A lone tyrosine, next to an arginine in a helix, was the most distinctive residue of the site on the TfoX/Sxy family protein from Listeria booriae. The rest of this largely helical surface mixed leucines and other nonpolar residues with charged side chains.

Target sequence: MITLEEMPNIGDVLATRLRAAGIETPQELKRYGACLAFEKALLSYPDACVNMLFALEGAIQNIRWHQLSSSTKKELRQFYEEVKPTT

The starting design was a 92-residue minibinder that met the site with its first two helices.

Starting binder sequence: SMTTLLIYLAVLRRLFRHIRRFRRRERRGEYAAPNPAAAEEALEALREAIEIAVEIVQIVKGDPAARDKLLEALDDEDRKDFQDLLEEQARQ

Structure prediction before any mutation:
């Protein structure tokens, strides 16, 4: 059985945020996907930033977030700007 | 807060657009899933989006001022969907 903290990119702080959002296991995180998991976290942690979104996607892909493809980062940033518009 | 309200607004707009797109395709019989596994995945994603919209409804049930501000800020189509969800949740 793996915990959230054993996934890449997920330390104690991020795992705590995910659990507070009702996402307690790697399986749950993978079912939600990075975008919906991020939206759930935003409801409790409105200061969540795009780096959290990258960390979640990397964890789901089982890679460090710096290893995400350029197209994936672009798609994630477009989503991020949609749910956290300035103003 | 204002920041929190803007986040709820942005999330609701995105989720309701997704839900309406899915329901419209389903009503027209425009089944696009190539296999049963893909169809199940699409239904699960829809269910999860609805779950988040419901979570926002539950949060604002305890905050009528935030609820009213959301209703005022949503466009007509999103406002209707939010009102329908509010009414559905009140019956539960």
């Amino acid at each position: 059985m793996i915990t959230l903290e054993e996934m890449p990119n997920i330390g104690d702080v991020l795992a705590t945020r995910l659990r507070a959002a009702g996402i307690e296991t790697p399986q749950e995180l993978k079912r939600y996907g990075a975008c919906l998991a991020f939206e759930k976290a935003l409801l409790s942690y409105p200061d969540a930033c795009v780096n959290m979104l990258f960390a979640l996607e990397g964890a789901i892909q089982n890679i460090r977030w710096h290893q995400l493809s350029s197209s994936t980062k672009k798609e994630l940033r477009q989503f991020y700007e949609e749910v956290k518009p300035t103003t | 807060s204002m920041t929190t309200l803007l986040i709820y607004l942005a999330v609701l707009r995105r989720l309701f657009r997704h839900i309406r797109r899915f329901r419209r395709r389903e009503r027209r019989g425009e089944y696009a899933a190539p296999n049963p596994a893909a169809a199940e995945e699409a239904l699960e994603a829809l269910r999860e989006a609805i779950e988040i919209a419901v979570e926002i409804v539950q949060i604002v049930k305890g905050d009528p001022a935030a609820r009213d501000k959301l209703l005022e800020a949503l466009d007509d189509e999103d406002r209707k969907d939010f009102q329908d969800l509010l009414e559905e949740q009140a019956r539960q």

All structures and binding outcomes described here came from computation, and none was measured.

## Variant 1: Glu55Met

In binder helix 2, Glu55 formed a salt bridge with target Lys40 and rested against target Leu43. With Glu55Met, computed binding went down from the starting level. No reliable bound arrangement emerged, but a likely cost was the lost charge pair, since methionine offers length without charge.

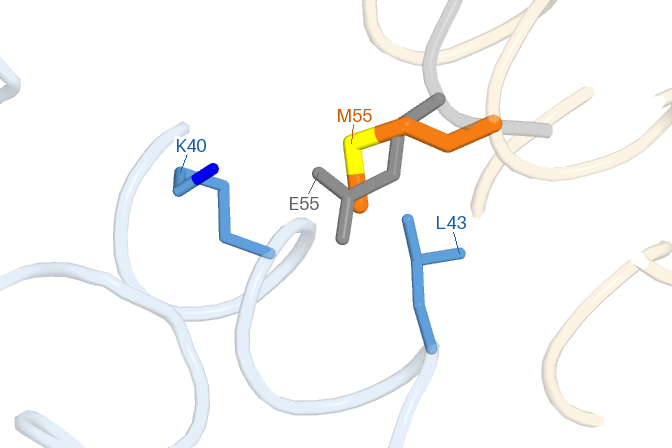
Glu55Met overlaid on the earlier pose near target Lys40 and Leu43, with the old side chain gray, the new one orange and target residues blue. The close-ups each come from a single predicted structure, whose polar contacts are dashed; the text follows the consensus of the predictions, so the two can differ.

## Variant 2: Ala10Tyr and Arg14Phe

Ala10Tyr and Arg14Phe put two rings on binder helix 1. Ala10 had touched target Val83, while Arg14 had paired with target Glu39 and Glu82 and lain against Phe79. Predicted affinity decreased sharply, and the binder could not be placed with confidence. Crowding at position 10 or loss of the positive charge could each have been responsible.

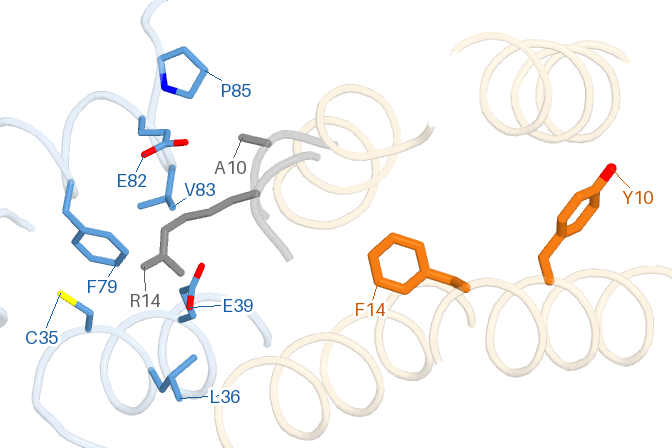
Ala10Tyr and Arg14Phe overlaid on the earlier pose near target Glu39, Phe79, Glu82 and Val83.

## Variant 3: Glu48Phe

Glu48Phe replaced a helix 2 glutamate that lay against target Arg31 and Tyr32. The modelled interaction got much stronger, making this the best design so far. Phenylalanine kept the same two partners, and its ring probably suited the tyrosine and the arginine's long side chain better than a carboxylate, which is costly to shield from water. The gain came even though binder Arg14 lost its salt bridge to target Glu82.

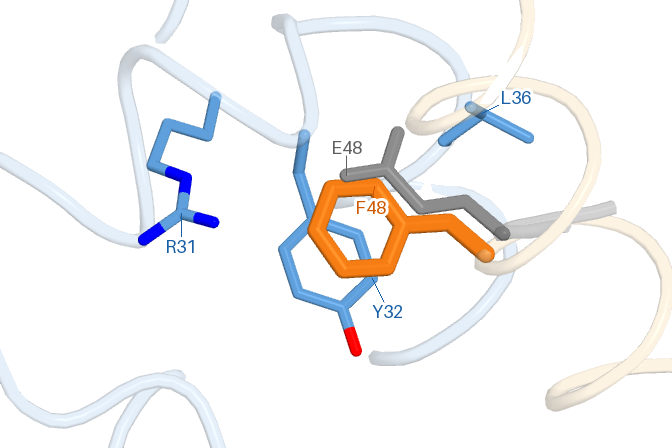
Glu48Phe beside target Arg31, Tyr32 and Leu36.

## Variant 4: Arg14Ala and Ile52Val

With Phe48 carried forward, Arg14Ala and Ile52Val shortened two binder side chains. Arg14 had contacted target Glu39 and Phe79, and Ile52 had sat against target Leu36 and Lys40. The calculation strongly disfavored the pair and gave no trustworthy complex. Losing the Glu39 salt bridge and thinning the packing were both plausible causes.

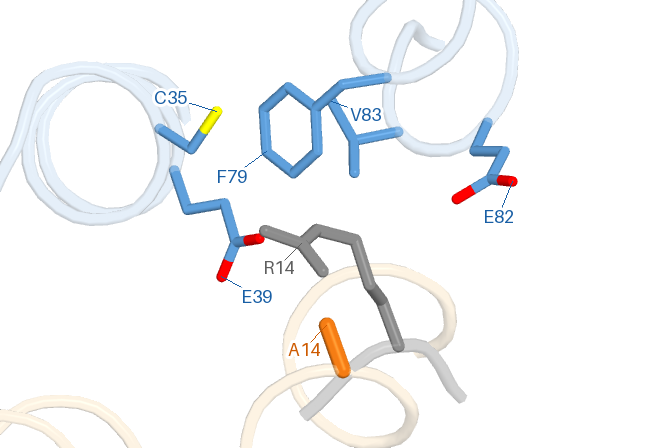
Arg14Ala near target Glu39, Phe79 and Glu82.

## Variant 5: Ile7Phe and Leu15Arg

Ile7Phe enlarged a helix 1 residue nestled against target Leu42 and Pro46, while Leu15Arg charged one that only grazed target Leu36 and Glu39. Computed binding went down steeply, leaving the binder's placement uncertain. The ring may have been too bulky, or the charge unwelcome beside the target's leucine.

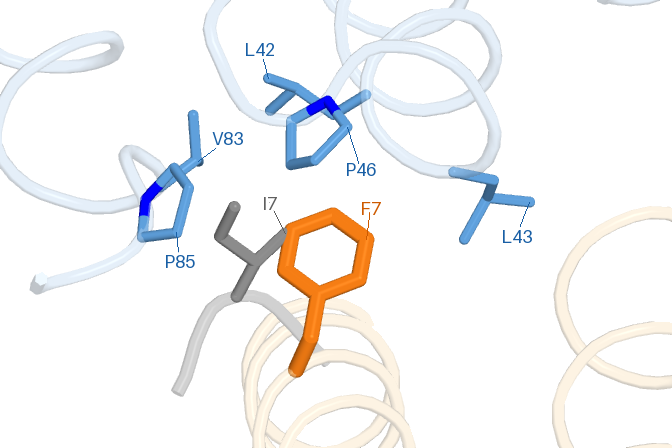
Ile7Phe near target Leu42, Leu43 and Pro46.

## Variant 6: Ala45Gln and Ile59Arg

Ala45Gln and Ile59Arg placed long polar side chains on binder helix 2. Ala45 had just brushed target Leu36, and Ile59 had no lasting partner. Predicted affinity increased, and both mutations joined Phe48 in the best design so far.

Gln45 hydrogen-bonded to the backbone of target Arg31 and Tyr32. Arg59 lay against target Leu43 and hydrogen-bonded to its backbone and to target Ser44. The added reach apparently secured both ends of this helix's contact strip.

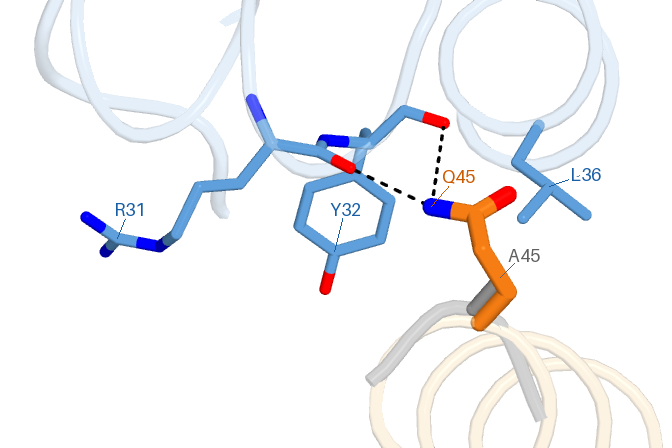
Ala45Gln beside target Arg31, Tyr32 and Leu36.

## Variant 7: His18Phe and Pro34Gly

His18Phe in helix 1 and Pro34Gly in a loop changed binder residues with no persistent target contact. Computed binding stayed about level, so the pair was set aside. Neither new residue engaged the target. Elsewhere, binder Phe48 traded target Arg31 for Ile23 and Lys40, while binder Glu44 and Glu51 lost their polar links to target Arg31 and Tyr32, respectively. These shifts may have offset one another.

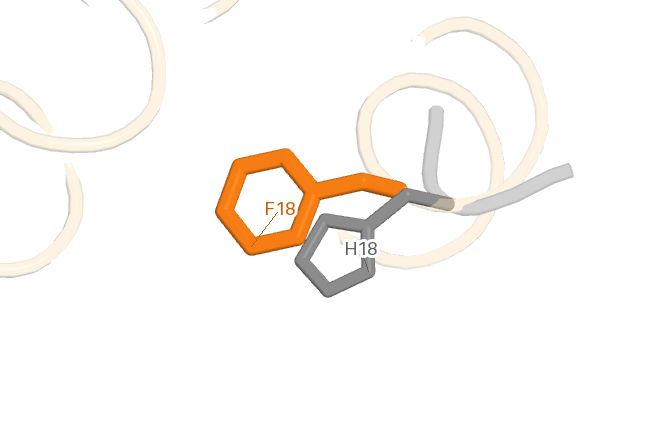
His18Phe, with no target residue close enough to draw.

## Variant 8: Phe48Ala and Glu55Ala

Binder Phe48 covered target Arg31, Tyr32 and Leu36 in the best design so far, and binder Glu55 engaged target Lys40 and Leu43. Trimming them with Phe48Ala and Glu55Ala was expected to reduce affinity. Ala48 retained only Tyr32, and Ala55 scarcely reached Leu43. Less buried surface and the missing Lys40 salt bridge were the likely costs.

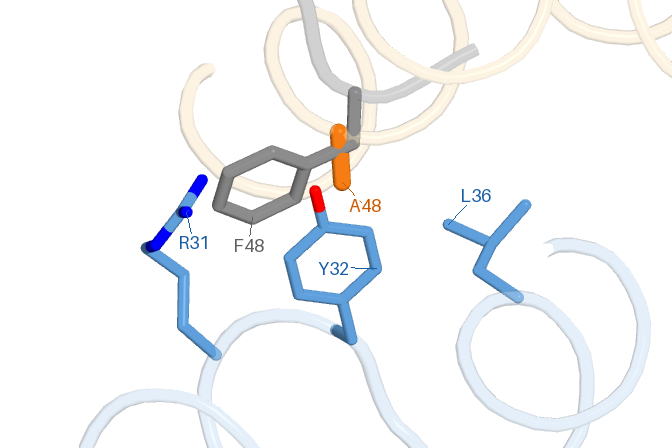
Phe48Ala beside target Arg31, Tyr32 and Leu36.

## Variant 9: Lys69Phe

Lys69Phe altered a residue of binder helix 3 that had no regular target partner. Predicted affinity was essentially unchanged, and the mutation was not kept. The ring found no partner either, which probably explained its lack of effect.

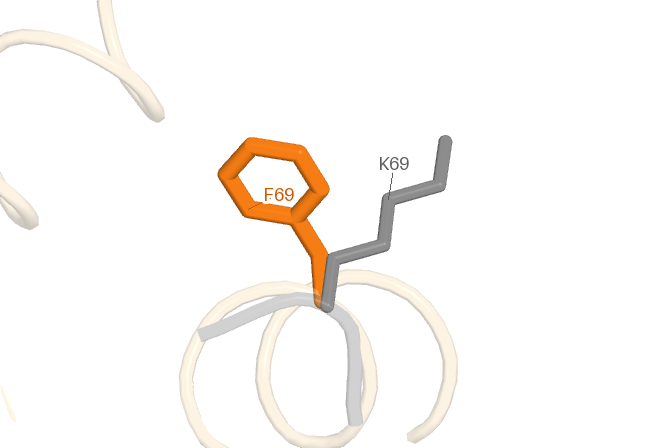
Lys69Phe, with no target residue within drawing range.

## Variant 10: Positions 6, 10, 15 and 55

This variant combined Leu6Val, Ala10Arg, Leu15Lys and Glu55Met. Leu6 had skimmed target Pro85, Ala10 had met target Val83, Leu15 had grazed target Leu36 and Glu39, and Glu55 had held target Lys40 and Leu43. The modelled interaction got far weaker.

The binder shifted, its Arg14 losing packing against target Glu39 and Phe79 and its Arg17 losing a salt bridge to target Glu82. Met55 touched target Lys40, which now paired with binder Glu51, while the other new residues made faint contact at most. The added positive charges may have displaced helix 1, though no single mutation could be blamed.

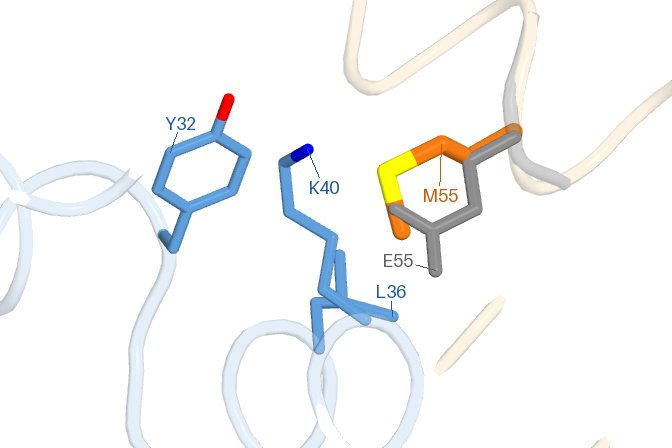
Glu55Met near target Tyr32, Leu36 and Lys40, with the old binder overlaid on the new pose.

## Variant 11: Arg21Glu

Arg21Glu reversed a charge on binder helix 1, at a position without sustained target contact. The calculation was roughly indifferent, and the best design so far stood. Glutamate also stayed clear of the target, suggesting that neither charge had much to act on.

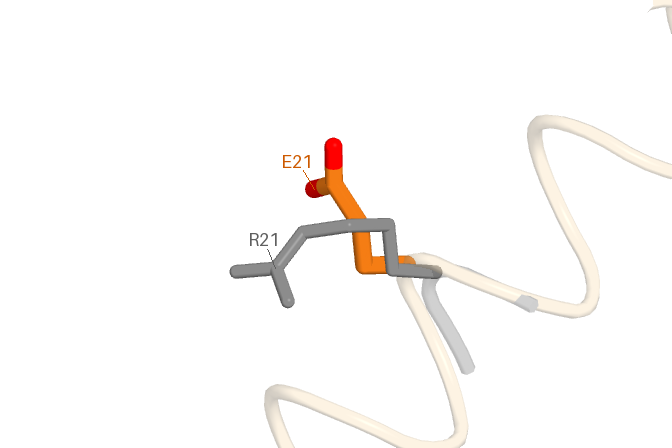
Arg21Glu, with no target residue near enough to show.

## Variant 12: Leu15Phe and Gln45Ser

Leu15Phe enlarged the binder residue that lightly touched target Leu36 and Glu39, and Gln45Ser shortened the one bonded to the backbone of target Arg31 and Tyr32. Computed binding went down. Phe15 made no stable contact, Ser45 only brushed target Leu36, and binder Phe48 lost its hold on that leucine. Serine was probably too short to supply glutamine's hydrogen bonds, although Phe15 may have contributed.

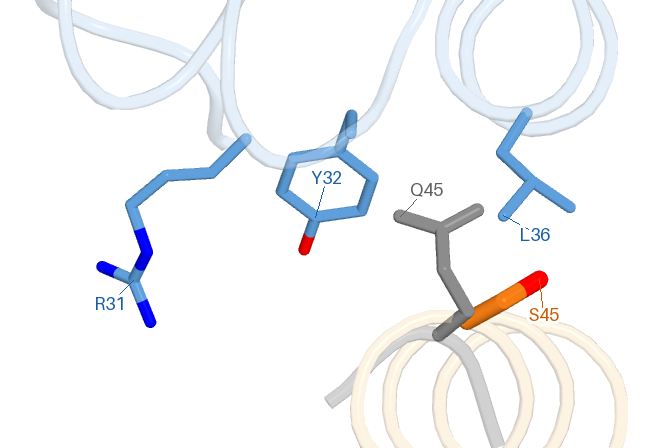
Gln45Ser beside target Arg31, Tyr32 and Leu36.

## Variant 13: Arg59Glu

Arg59Glu replaced the binder arginine that engaged target Leu43 and Ser44. Predicted affinity decreased, and the glutamate held neither residue. This single mutation supported a role for Arg59 itself, probably because arginine can donate hydrogen bonds to a backbone carbonyl, whereas the shorter, negatively charged glutamate cannot.

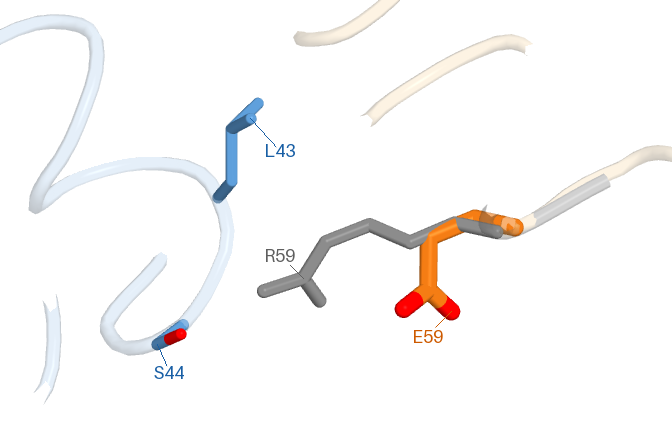
Arg59Glu beside target Leu43 and Ser44.

## Variant 14: Positions 18, 21, 22 and 34

His18Phe, Arg21Glu, Phe22Tyr and Pro34Gly changed four binder residues that lacked consistent target contacts. The combination was favored by the calculation and became the best design so far. None of the new residues engaged the target, so contacts did not explain the gain. Only Phe22Tyr had not been tried before, but it could have acted either alone or with the others.

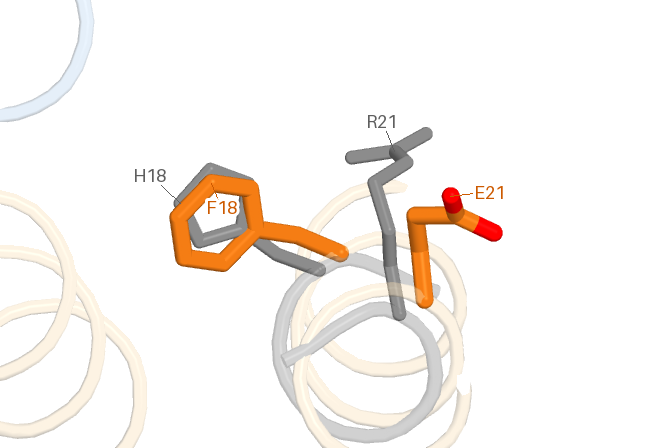
His18Phe and Arg21Glu, with no target residue close enough to draw.

## Variant 15: Positions 3, 14, 48 and 52

Thr3Ile, Arg14His, Phe48Leu and Ile52Trp spanned both contact helices. Thr3 had grazed target Pro46, and Arg14 had met target Glu39, Phe79 and Glu82. Phe48 had covered target Arg31 and Tyr32, and Ile52 target Leu36 and Lys40. Computed binding fell a long way.

Ile3 and Leu48 packed against their predecessors' partners, Trp52 added target Tyr32 and Glu39, and His14 replaced the Glu39 salt bridge with a hydrogen bond. However, binder Val11, Glu51 and Glu55 lost contacts with target Val83, Tyr32 and Leu43, respectively. The missing charge, or a tryptophan wedging the surfaces apart, may have outweighed the new packing.

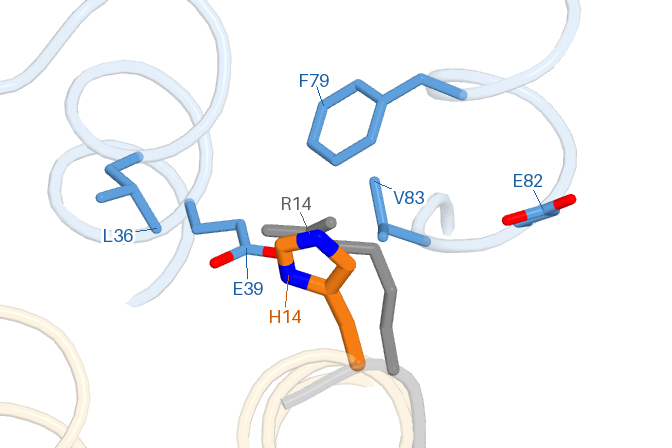
Arg14His near target Glu39, Phe79 and Glu82.

## Variant 16: Phe48Glu and Ala49Leu

Phe48Glu removed the ring lying on target Arg31 and Tyr32, while Ala49Leu enlarged a neighbor that hardly reached target Leu36. Together they were expected to reduce affinity greatly. Both new residues touched Leu36 and Glu48 kept Tyr32, but binder Gln45 lost its backbone hydrogen bonds and binder Val11 left target Val83. The result fit the preference for phenylalanine in variant 3, though leucine's bulk may also have interfered.

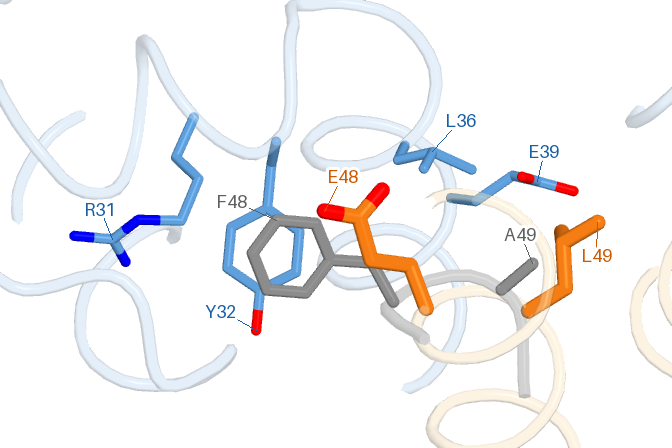
Phe48Glu and Ala49Leu near target Arg31, Tyr32, Leu36 and Glu39.

## Variant 17: Thr3Val and Val11Lys

Thr3Val changed a marginal contact with target Pro46, and Val11Lys replaced a compact residue seated against target Glu39 and Val83. The modelled interaction weakened greatly, with no dependable bound structure. Lysine might have paired with Glu39, but its length and charge probably fit poorly in valine's space. The effect of Thr3Val was not isolated.

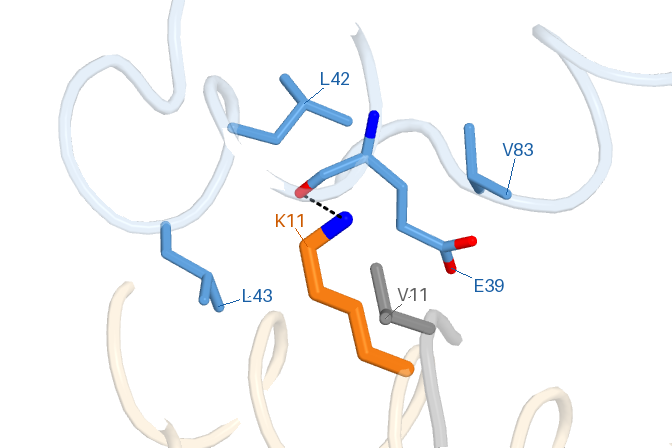
Val11Lys near target Glu39, Leu42, Leu43 and Val83.

## Variant 18: Positions 14, 44, 51 and 55

Arg14Lys, Glu44Arg, Glu51Phe and Glu55Lys altered the binder's polar partners for target Glu39, Arg31, Tyr32 and Lys40, respectively. Predicted affinity decreased markedly, and no convincing complex was obtained. Positive charges facing Arg31 and Lys40 probably turned attraction into repulsion, although the other two mutations could have added to the loss.

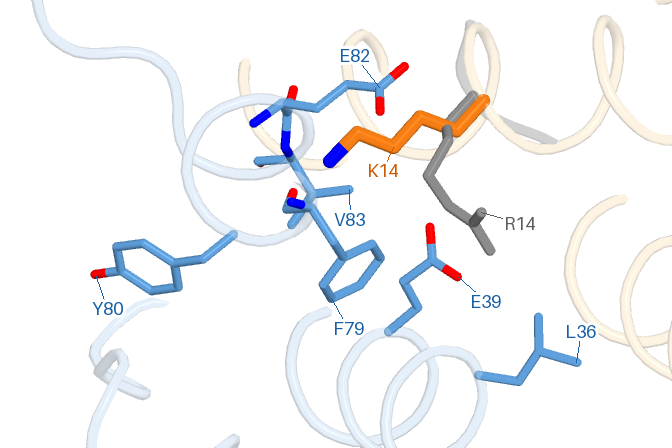
Arg14Lys overlaid on the earlier pose near target Glu39, Phe79 and Glu82.

## The final design

Variant 14 was the best overall, with far stronger predicted binding than the start and a confidently modelled interface. It carried His18Phe, Arg21Glu, Phe22Tyr, Pro34Gly, Ala45Gln, Glu48Phe and Ile59Arg.

Final binder sequence: SMTTLLIYLAVLRRLFRFIREYRRRERRGEYAAGNPAAAEEALEQLRFAIEIAVEIVQRVKGDPAARDKLLEALDDEDRKDFQDLLEEQARQ

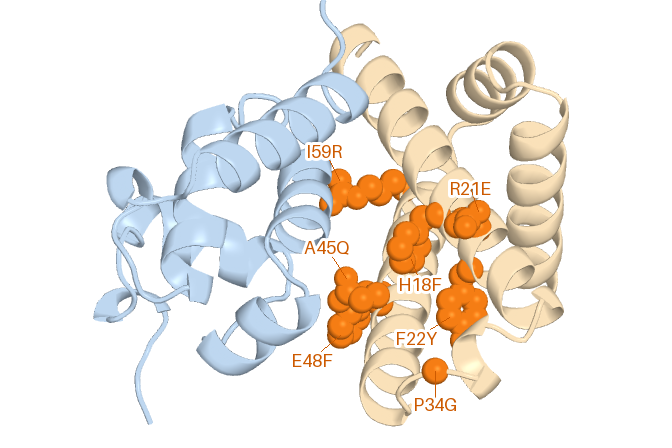
The whole final complex, with the target pale blue, the binder pale orange and side chains that differ from the start as orange spheres.

On binder helix 2, the predictions most clearly favored phenylalanine at 48 against target Arg31 and Tyr32, and a long hydrogen-bond donor, arginine, at 59 by target Leu43 and Ser44. They also preferred glutamate at 55 opposite target Lys40. Evidence from combined mutations supported glutamine at 45 for the target backbone, medium-sized isoleucine at 52 on target Leu36, and glutamates at 44 and 51 for target Arg31 and Tyr32.

On binder helix 1, the favored designs kept aliphatic Ile7, Ala10 and Val11 against the patch formed by target Leu42, Pro46 and Val83, with binder Arg14 paired to target Glu39. Binder Tyr8 and Ile56 on target Leu43, and binder Arg17 on target Glu82, completed the interface but were never varied. The predictions disfavored variants that replaced Arg14, put bulk or charge into the nonpolar positions of helix 1 facing the target, or set positive side chains opposite target Arg31 and Lys40.